The starting design was a 114-residue nanobody that sat with its three CDR loops and part of its framework against a helix and the adjoining strands of an RNA recognition motif-containing protein from Chitinophaga. All structures and outcomes described here came from a predictive model and may not match real binding.

Target sequence: MKIYVGNLHDKASEKELYNLFATFGMVLLIEIFTSGNGKSSGYGYVYMKDSNDGKSAITKLNNLNFMNQFLNIYEIE

Starting nanobody: DVQLQESGGGLVQAGGSLRLSCAASGSILSFYNMGWWRQAPGKEREFVARIHNNEDTDLADSVKGRFTISIDSAENTLALQMNRLKPEDTAVYYCFASLDRTYWGQGTQVTVSS

This is the structural model for those sequences.
């Protein structure tokens, strides 16, 4: 299951994001991307093995205050 | 800046075996998550295997029992042993390693003929 995570703080780390999602199930990969100016853009993708675990993570973590920014999280097919 | 280089790809007959290696700049033991994804022509990239914290392994259902992922600390490489290969395993195999970011190799071609 592929999950979009937006509105990440520009200092957010893949390891911290991994730890957030890992409480819901097995995380296969996380990628954080910059958008257009060479700094972290504040978005990424989380790949979870189990779709039900991924849906639970989206429900619980969407709009969570993470590093003073509210996460924007939804499923990507 | 982390650099990853895959090797060990090639052409093999169905039922055969290949061993892929991924060499990393710096210590391979420093990464918290490492593994392999693959992409066949016209298909999306798919998960193959990963090793987490240098000990916990997970494999895609399609390769369980046939593929094994391991770290060779003496050679500073990540390895993927691929046994009982099928034509469906034909793809470019990419290694990845995660630390501050996720880094990718350039890929190695594996072709399995019947």
């Amino acid at each position: 299951m592929k999950i979009y995570v937006g509105n990440l703080h520009d200092k957010a780390s893949e390891k911290e994001l991994y730890n957030l999602f890992a409480t819901f199930g097995m995380v296969l990969l996380i990628e954080i991307f910059t958008s257009g100016n060479g700094k972290s853009s504040g978005y990424g993708y989380v790949y979870m093995k189990d779709s039900n675990d991924g849906k639970s993570a989206i429900t619980k973590l969407n709009n969570l205050n993470f590093m003073n920014q509210f996460l924007n999280i939804y499923e990507i097919e | 800046d982390v650099q990853l280089q895959e090797s060990g790809g090639g052409l093999v007959q169905a039922g055969g075996s290949l061993r892929l290696s991924c060499a990393a700049s710096g210590s391979i033991l420093s990464f918290y998550n490492m593994g392999w994804w693959r992409q066949a022509p016209g298909k999306e990239r798919e998960f193959v295997a990963r090793i987490h914290n240098n000990e916990d392994t997970d494999l895609a259902d399609s390769v369980k029992g046939r593929f094994t992922i391991s770290i060779d600390s003496a050679e500073n490489t990540l390895a993927l042993q691929m046994n009982r290969l099928k034509p469906e395993d034909t793809a470019v195999y990419y290694c990845f390693a995660s630390l501050d970011r996720t880094y990718w190799g350039q890929g190695t071609q594996v072709t399995v003929s019947s």

Residues were numbered sequentially along each chain, without an antibody numbering scheme. CDR1 and CDR2 met the target's helix at Lys15 and Tyr18 and reached its Met26 and Leu28. The nanobody's Trp37, Phe47, Phe96 and Trp104 covered the target's strand residues Leu28 and Leu29, while Thr102 in CDR3 hydrogen-bonded to target Glu14 and the Ile30 backbone. This design served as the first running best.

The first mutant was Arg50Lys/His52Val/Phe96Trp. In CDR2, Arg50 and His52 had both hydrogen-bonded to target Tyr18, and in CDR3, Phe96 had rested on target Leu29. In the model, the swaps appeared to impair binding severely, and no reliable bound arrangement emerged. Disturbing both partners of Tyr18 or crowding Leu29 could have been responsible.

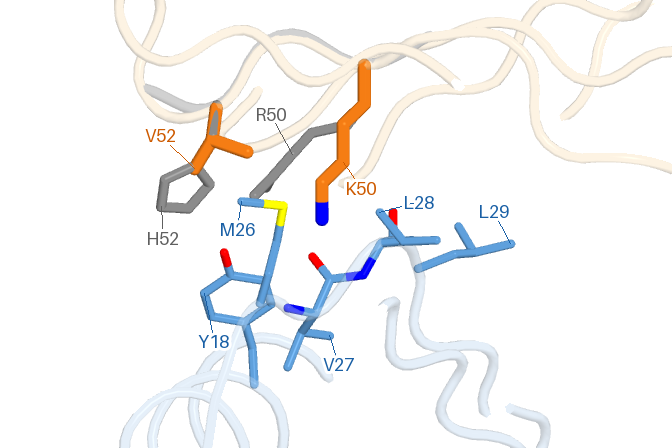
Arg50Lys and His52Val are laid onto the earlier design's pose near target Tyr18, Met26 and Leu28, with old side chains gray, new ones orange and target residues blue. Here and below, any dashes link polar atoms that lie close in one sampled model; the text follows the consensus of the predictions, so the two can differ.

Asp56Glu lengthened a CDR2 side chain that had made no consistent contact with the target. With this swap, predicted binding held steady. Glu56 reached target Met26, but a peripheral contact from a flexible, charged side chain probably added little.

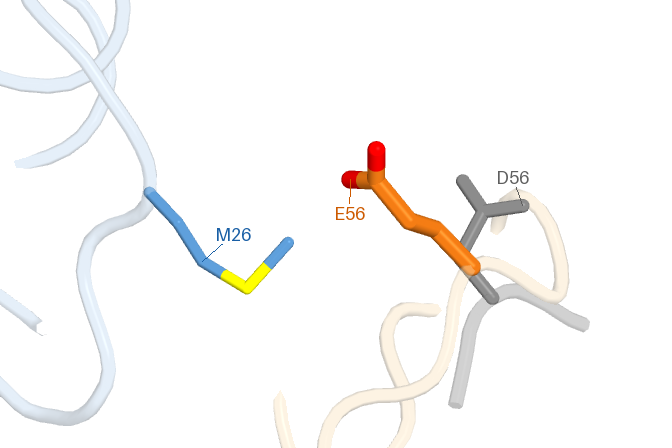
Asp56Glu is shown beside target Met26.

Tyr32Thr/Asp58Asn/Arg101Ile replaced a CDR1 ring lying on target Lys15 and Tyr18, a CDR2 acid against target Met26, and a CDR3 arginine that grazed target Glu14. Swapped into the running best, these changes sharply impaired modelled binding. The nanobody could not be placed with confidence. Loss of the ring was a plausible cause, though it was not tested alone.

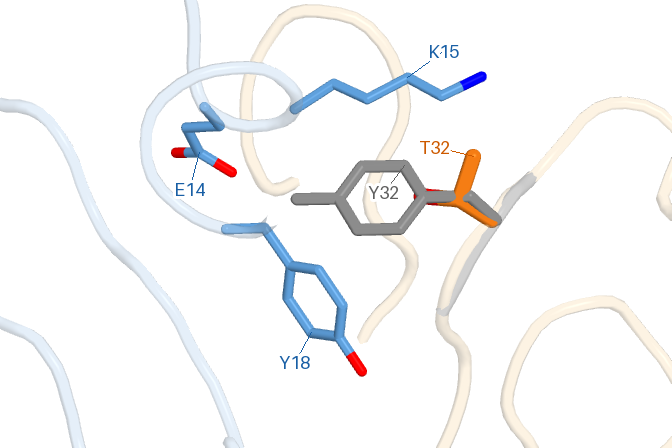
Tyr32Thr is laid onto the earlier design's pose near target Glu14, Lys15 and Tyr18.

Leu59Ala/Ser98Gly/Arg101His altered three marginal contacts: Leu59 in CDR2 had brushed target Lys49, and the two CDR3 residues had brushed target Glu14. Predicted engagement of the target persisted essentially unchanged. His101 hydrogen-bonded to the backbone of target Ile32, and the nanobody's Tyr32 gained contact with Glu14. The three original side chains apparently contributed little, unless gains and losses cancelled.

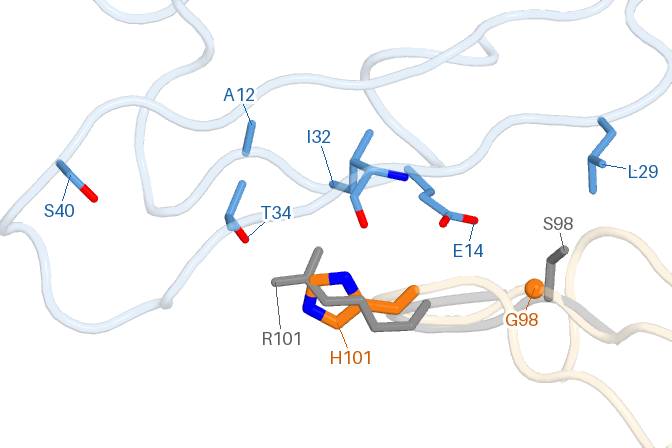
Arg101His and Ser98Gly are shown with target Glu14, Leu29, Ile32 and Thr34.

Asn33Met replaced a CDR1 amide that had hydrogen-bonded to the backbone of target Leu28. The swap appeared to improve predicted binding, and this mutant became the running best. Met33 lay against target Tyr18, Leu28 and Leu29, suggesting that a flexible nonpolar chain between helix and strand was worth more than the hydrogen bond. Elsewhere, the backbone of nanobody Leu59 bonded to target Lys49, and Thr102 lost contact with target Leu29.

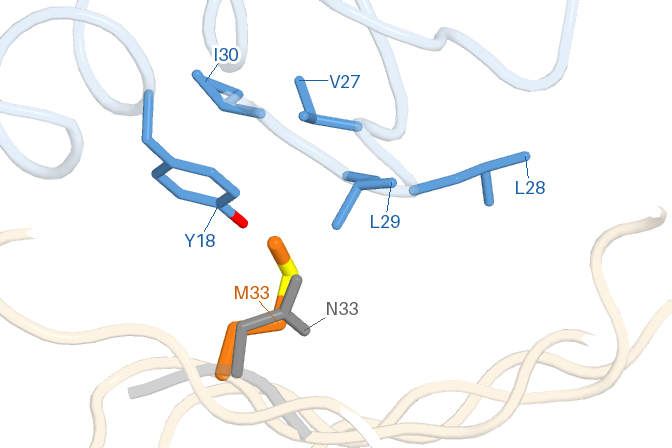
Asn33Met is shown among target Tyr18, Leu28 and Leu29.

Tyr32Phe removed the hydroxyl from the CDR1 ring, which by then touched target Glu14, Lys15 and Tyr18. With Tyr32Phe, computed binding improved, and the swap was carried forward. Phe32 touched the same three residues, so the contacts did not explain the gain. A ring without a hydroxyl may have been easier to bury.

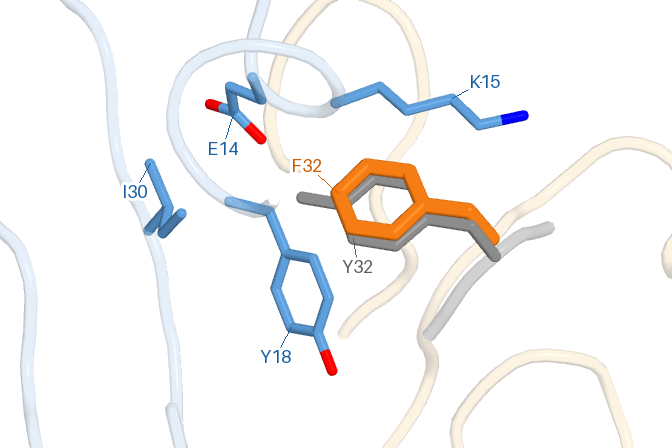
Tyr32Phe is shown against target Glu14, Lys15 and Tyr18.

Phe32Thr/Asp58Gly/Phe96Val shrank the ring on the target's helix, the ring on target Leu29, and Asp58, which now formed a salt bridge with target Lys49 besides touching Met26. Introduced into the running best, the swaps greatly reduced predicted binding. The nanobody shifted, and its Thr102 lost both hydrogen bonds to target Glu14. Thr32 bonded to Glu14 instead, Gly58 scarcely reached Met26, and Val96 stayed on Leu29. The combined loss of bulk probably unseated the interface.

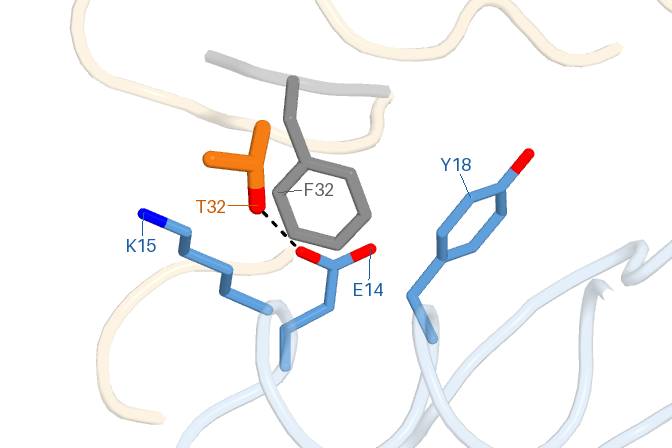
Phe32Thr is shown with target Glu14, Lys15 and Tyr18.

Asn54Gly/Asp58Leu/Asp100Glu changed a CDR2 residue with no stable target contact, the salt-bridging Asp58, and a CDR3 acid that skimmed target Ser13 and Glu14. Modelled engagement intensified, and all three swaps entered the running best. Gly54 remained out of contact, Leu58 spread across target Met26, Leu28 and Lys49, and Glu100 made a backbone-to-backbone hydrogen bond with Glu14. Framework Asp61 took over the salt bridge, while Lys49 lost its bond to nanobody Leu59 and its like-charged neighbor, nanobody Lys64. Better packing and charge pairing may both have helped, but no single swap could be credited.

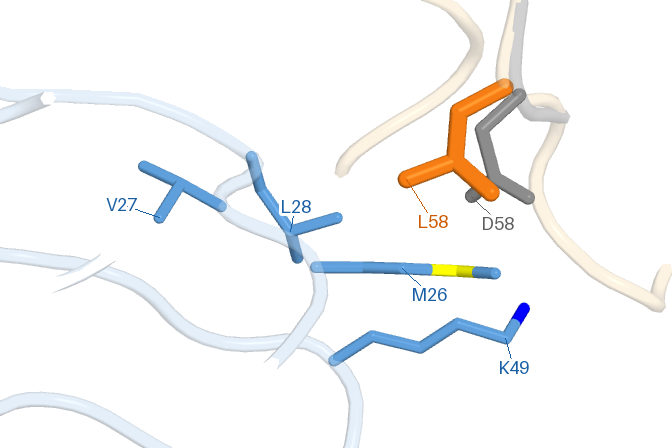
Asp58Leu is shown with target Met26, Leu28 and Lys49.

Phe32Lys put a flexible cation in place of the ring on target Glu14, Lys15 and Tyr18. This swap appeared to impair predicted binding drastically. Lys32 touched only Glu14, and the nanobody's Glu100 and Thr102 lost their hydrogen bonds to that residue, despite new CDR3 contacts through Ser98. The ring evidently covered the helix, and may have steadied CDR3, in a way lysine could not.

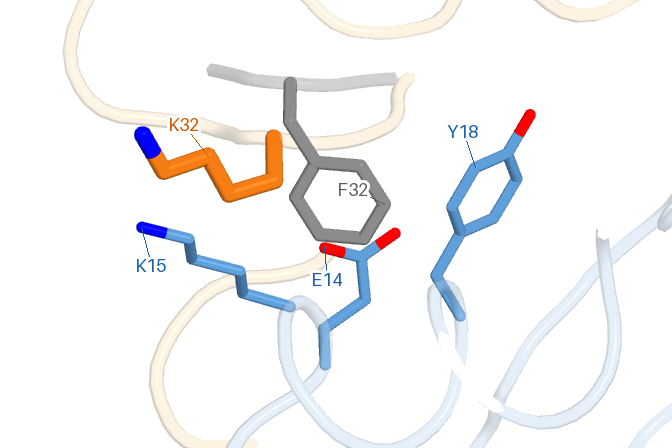
Phe32Lys is shown near target Glu14, Lys15 and Tyr18.

Ser98Asn enlarged a CDR3 residue that had only just reached target Glu14. With Ser98Asn, computed binding weakened. Asn98 hydrogen-bonded to Glu14 and the backbone of target Ile30, but the nanobody's Glu100 lost its backbone bond to Glu14. Since glycine had been tolerated here, the larger amide may have displaced the loop.

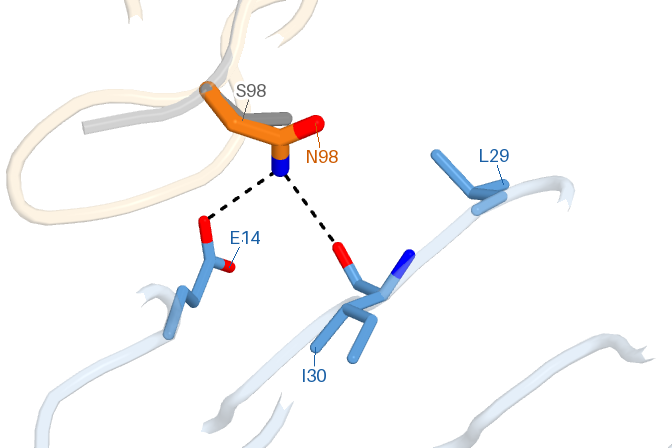
Ser98Asn is shown with target Glu14, Leu29 and Ile30.

Phe32Ala/His52Asn/Glu100Val replaced the CDR1 ring, the histidine that touched and hydrogen-bonded to target Tyr18, and the residue whose backbone paired with target Glu14. Swapped into the running best, the changes markedly impaired modelled binding. Ala32 touched only target Lys15, Asn52 kept the hydrogen bond without the packing, and Val100 kept the backbone bond. Nanobody Met33 left target Leu29, while Arg50 and Leu58 left target Leu28. New CDR3 hydrogen bonds apparently could not replace this lost nonpolar contact.

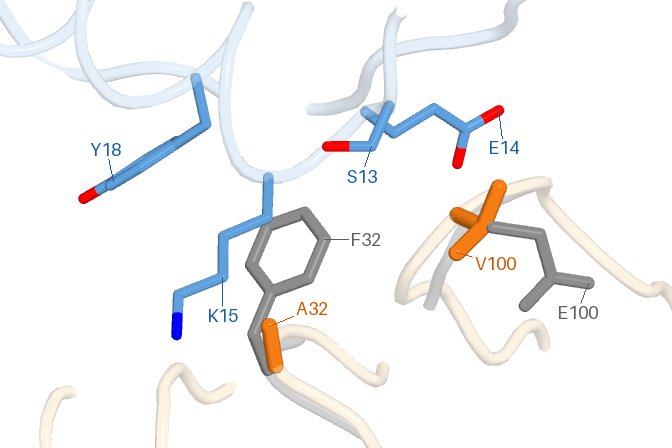
Phe32Ala and Glu100Val are shown with target Ser13, Glu14, Lys15 and Tyr18.

Leu58Lys placed a positive charge where leucine had spanned target Met26, Leu28 and Lys49. Predicted engagement by this mutant waned. Lys58 retained only Met26, and nanobody Arg50 lost contact with Leu28. Repulsion from Lys49, together with reduced packing, was the likely reason.

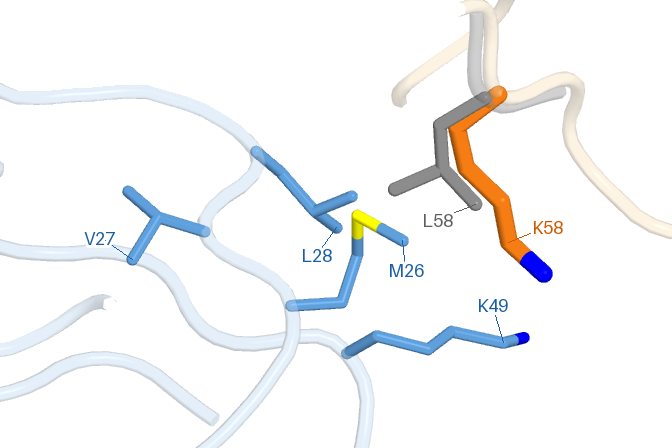
Leu58Lys is shown near target Met26, Leu28 and Lys49.

Leu58Glu put a negative charge in place of the same leucine. It appeared to have no appreciable effect on predicted binding, and leucine was retained. Glu58 gave up target Leu28 but kept Met26 and formed a salt bridge with Lys49, although nanobody Lys64 again lay near that lysine. Charge pairing seemed to compensate for the lost packing.

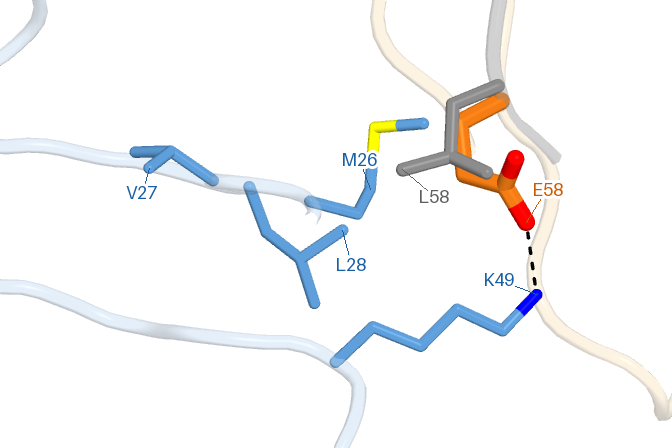
Leu58Glu is shown near target Met26, Leu28 and Lys49.

Arg101Tyr replaced a CDR3 side chain that had come to rest on target Ile32. With Arg101Tyr, modelled binding held steady. Tyr101 touched both Ile32 and target Thr34, but extra contact at this edge of the site apparently mattered little.

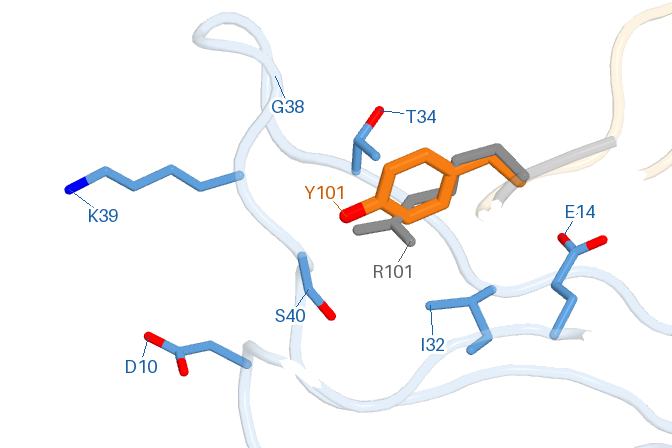
Arg101Tyr is shown with target Ile32, Thr34 and their neighbors.

Phe32Pro/Leu58Trp/Leu59Ile changed the ring on the target's helix, the leucine across target Met26, Leu28 and Lys49, and its neighbor, which lightly touched Lys49. In the running best, these swaps severely impaired predicted binding, leaving no dependable bound structure. Removal of the ring was again suspect, although proline could also have distorted CDR1, and tryptophan may have been too bulky.

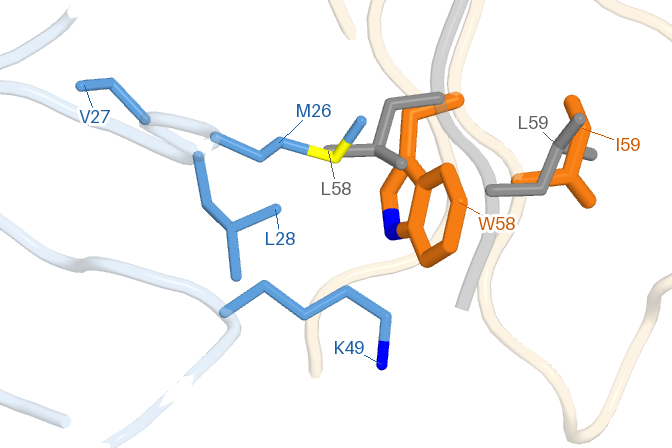
Leu58Trp and Leu59Ile are shown with target Met26, Val27, Leu28 and Lys49.

Asp56Ser removed a CDR2 charge that had been in faint contact with target Tyr18. Computed engagement persisted at about the same level. Ser56 made no lasting contact, consistent with a position outside the core of the interface.

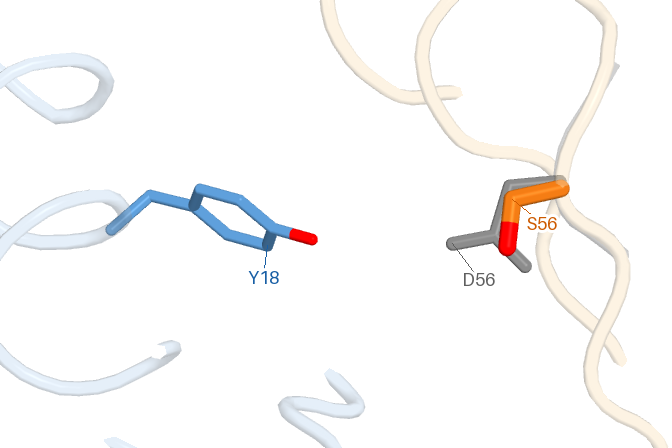
Asp56Ser is shown near target Tyr18.

The best design overall was Tyr32Phe/Asn33Met/Asn54Gly/Asp58Leu/Asp100Glu. It was predicted to bind far better than the starting nanobody, with a confidently modelled interface.

Final nanobody: DVQLQESGGGLVQAGGSLRLSCAASGSILSFFMMGWWRQAPGKEREFVARIHNGEDTLLADSVKGRFTISIDSAENTLALQMNRLKPEDTAVYYCFASLERTYWGQGTQVTVSS

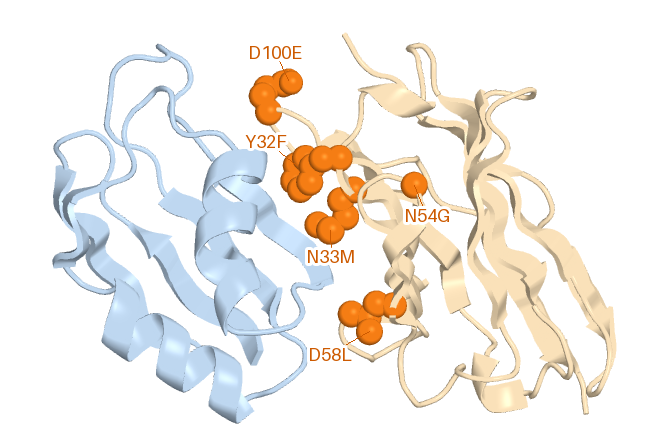
The whole final complex is shown with the target pale blue, the nanobody pale orange and side chains that differ from the start as orange spheres.

Overall, the predictions favored nonpolar coverage of the target's helix and adjacent strand. The clearest preferences were phenylalanine at nanobody position 32, against target Glu14, Lys15 and Tyr18, and methionine at 33, between target Tyr18 and Leu29. Position 58 suited either leucine across target Met26 and Leu28 or glutamate paired with target Lys49. Nanobody Trp37, Phe47, Arg50, Phe96 and Trp104 covered target Leu28 and Leu29, His52 bonded to target Tyr18, Asp61 paired with target Lys49, and the Glu100 backbone and Thr102 held target Glu14, although these contributions were not tested singly. Nanobody positions 56 and 101 tolerated substitution without gain. The predictions argued against losing the aromatic ring at 32, placing a positive charge at 58, or enlarging Ser98 for new hydrogen bonds at the expense of CDR3's existing hold on Glu14.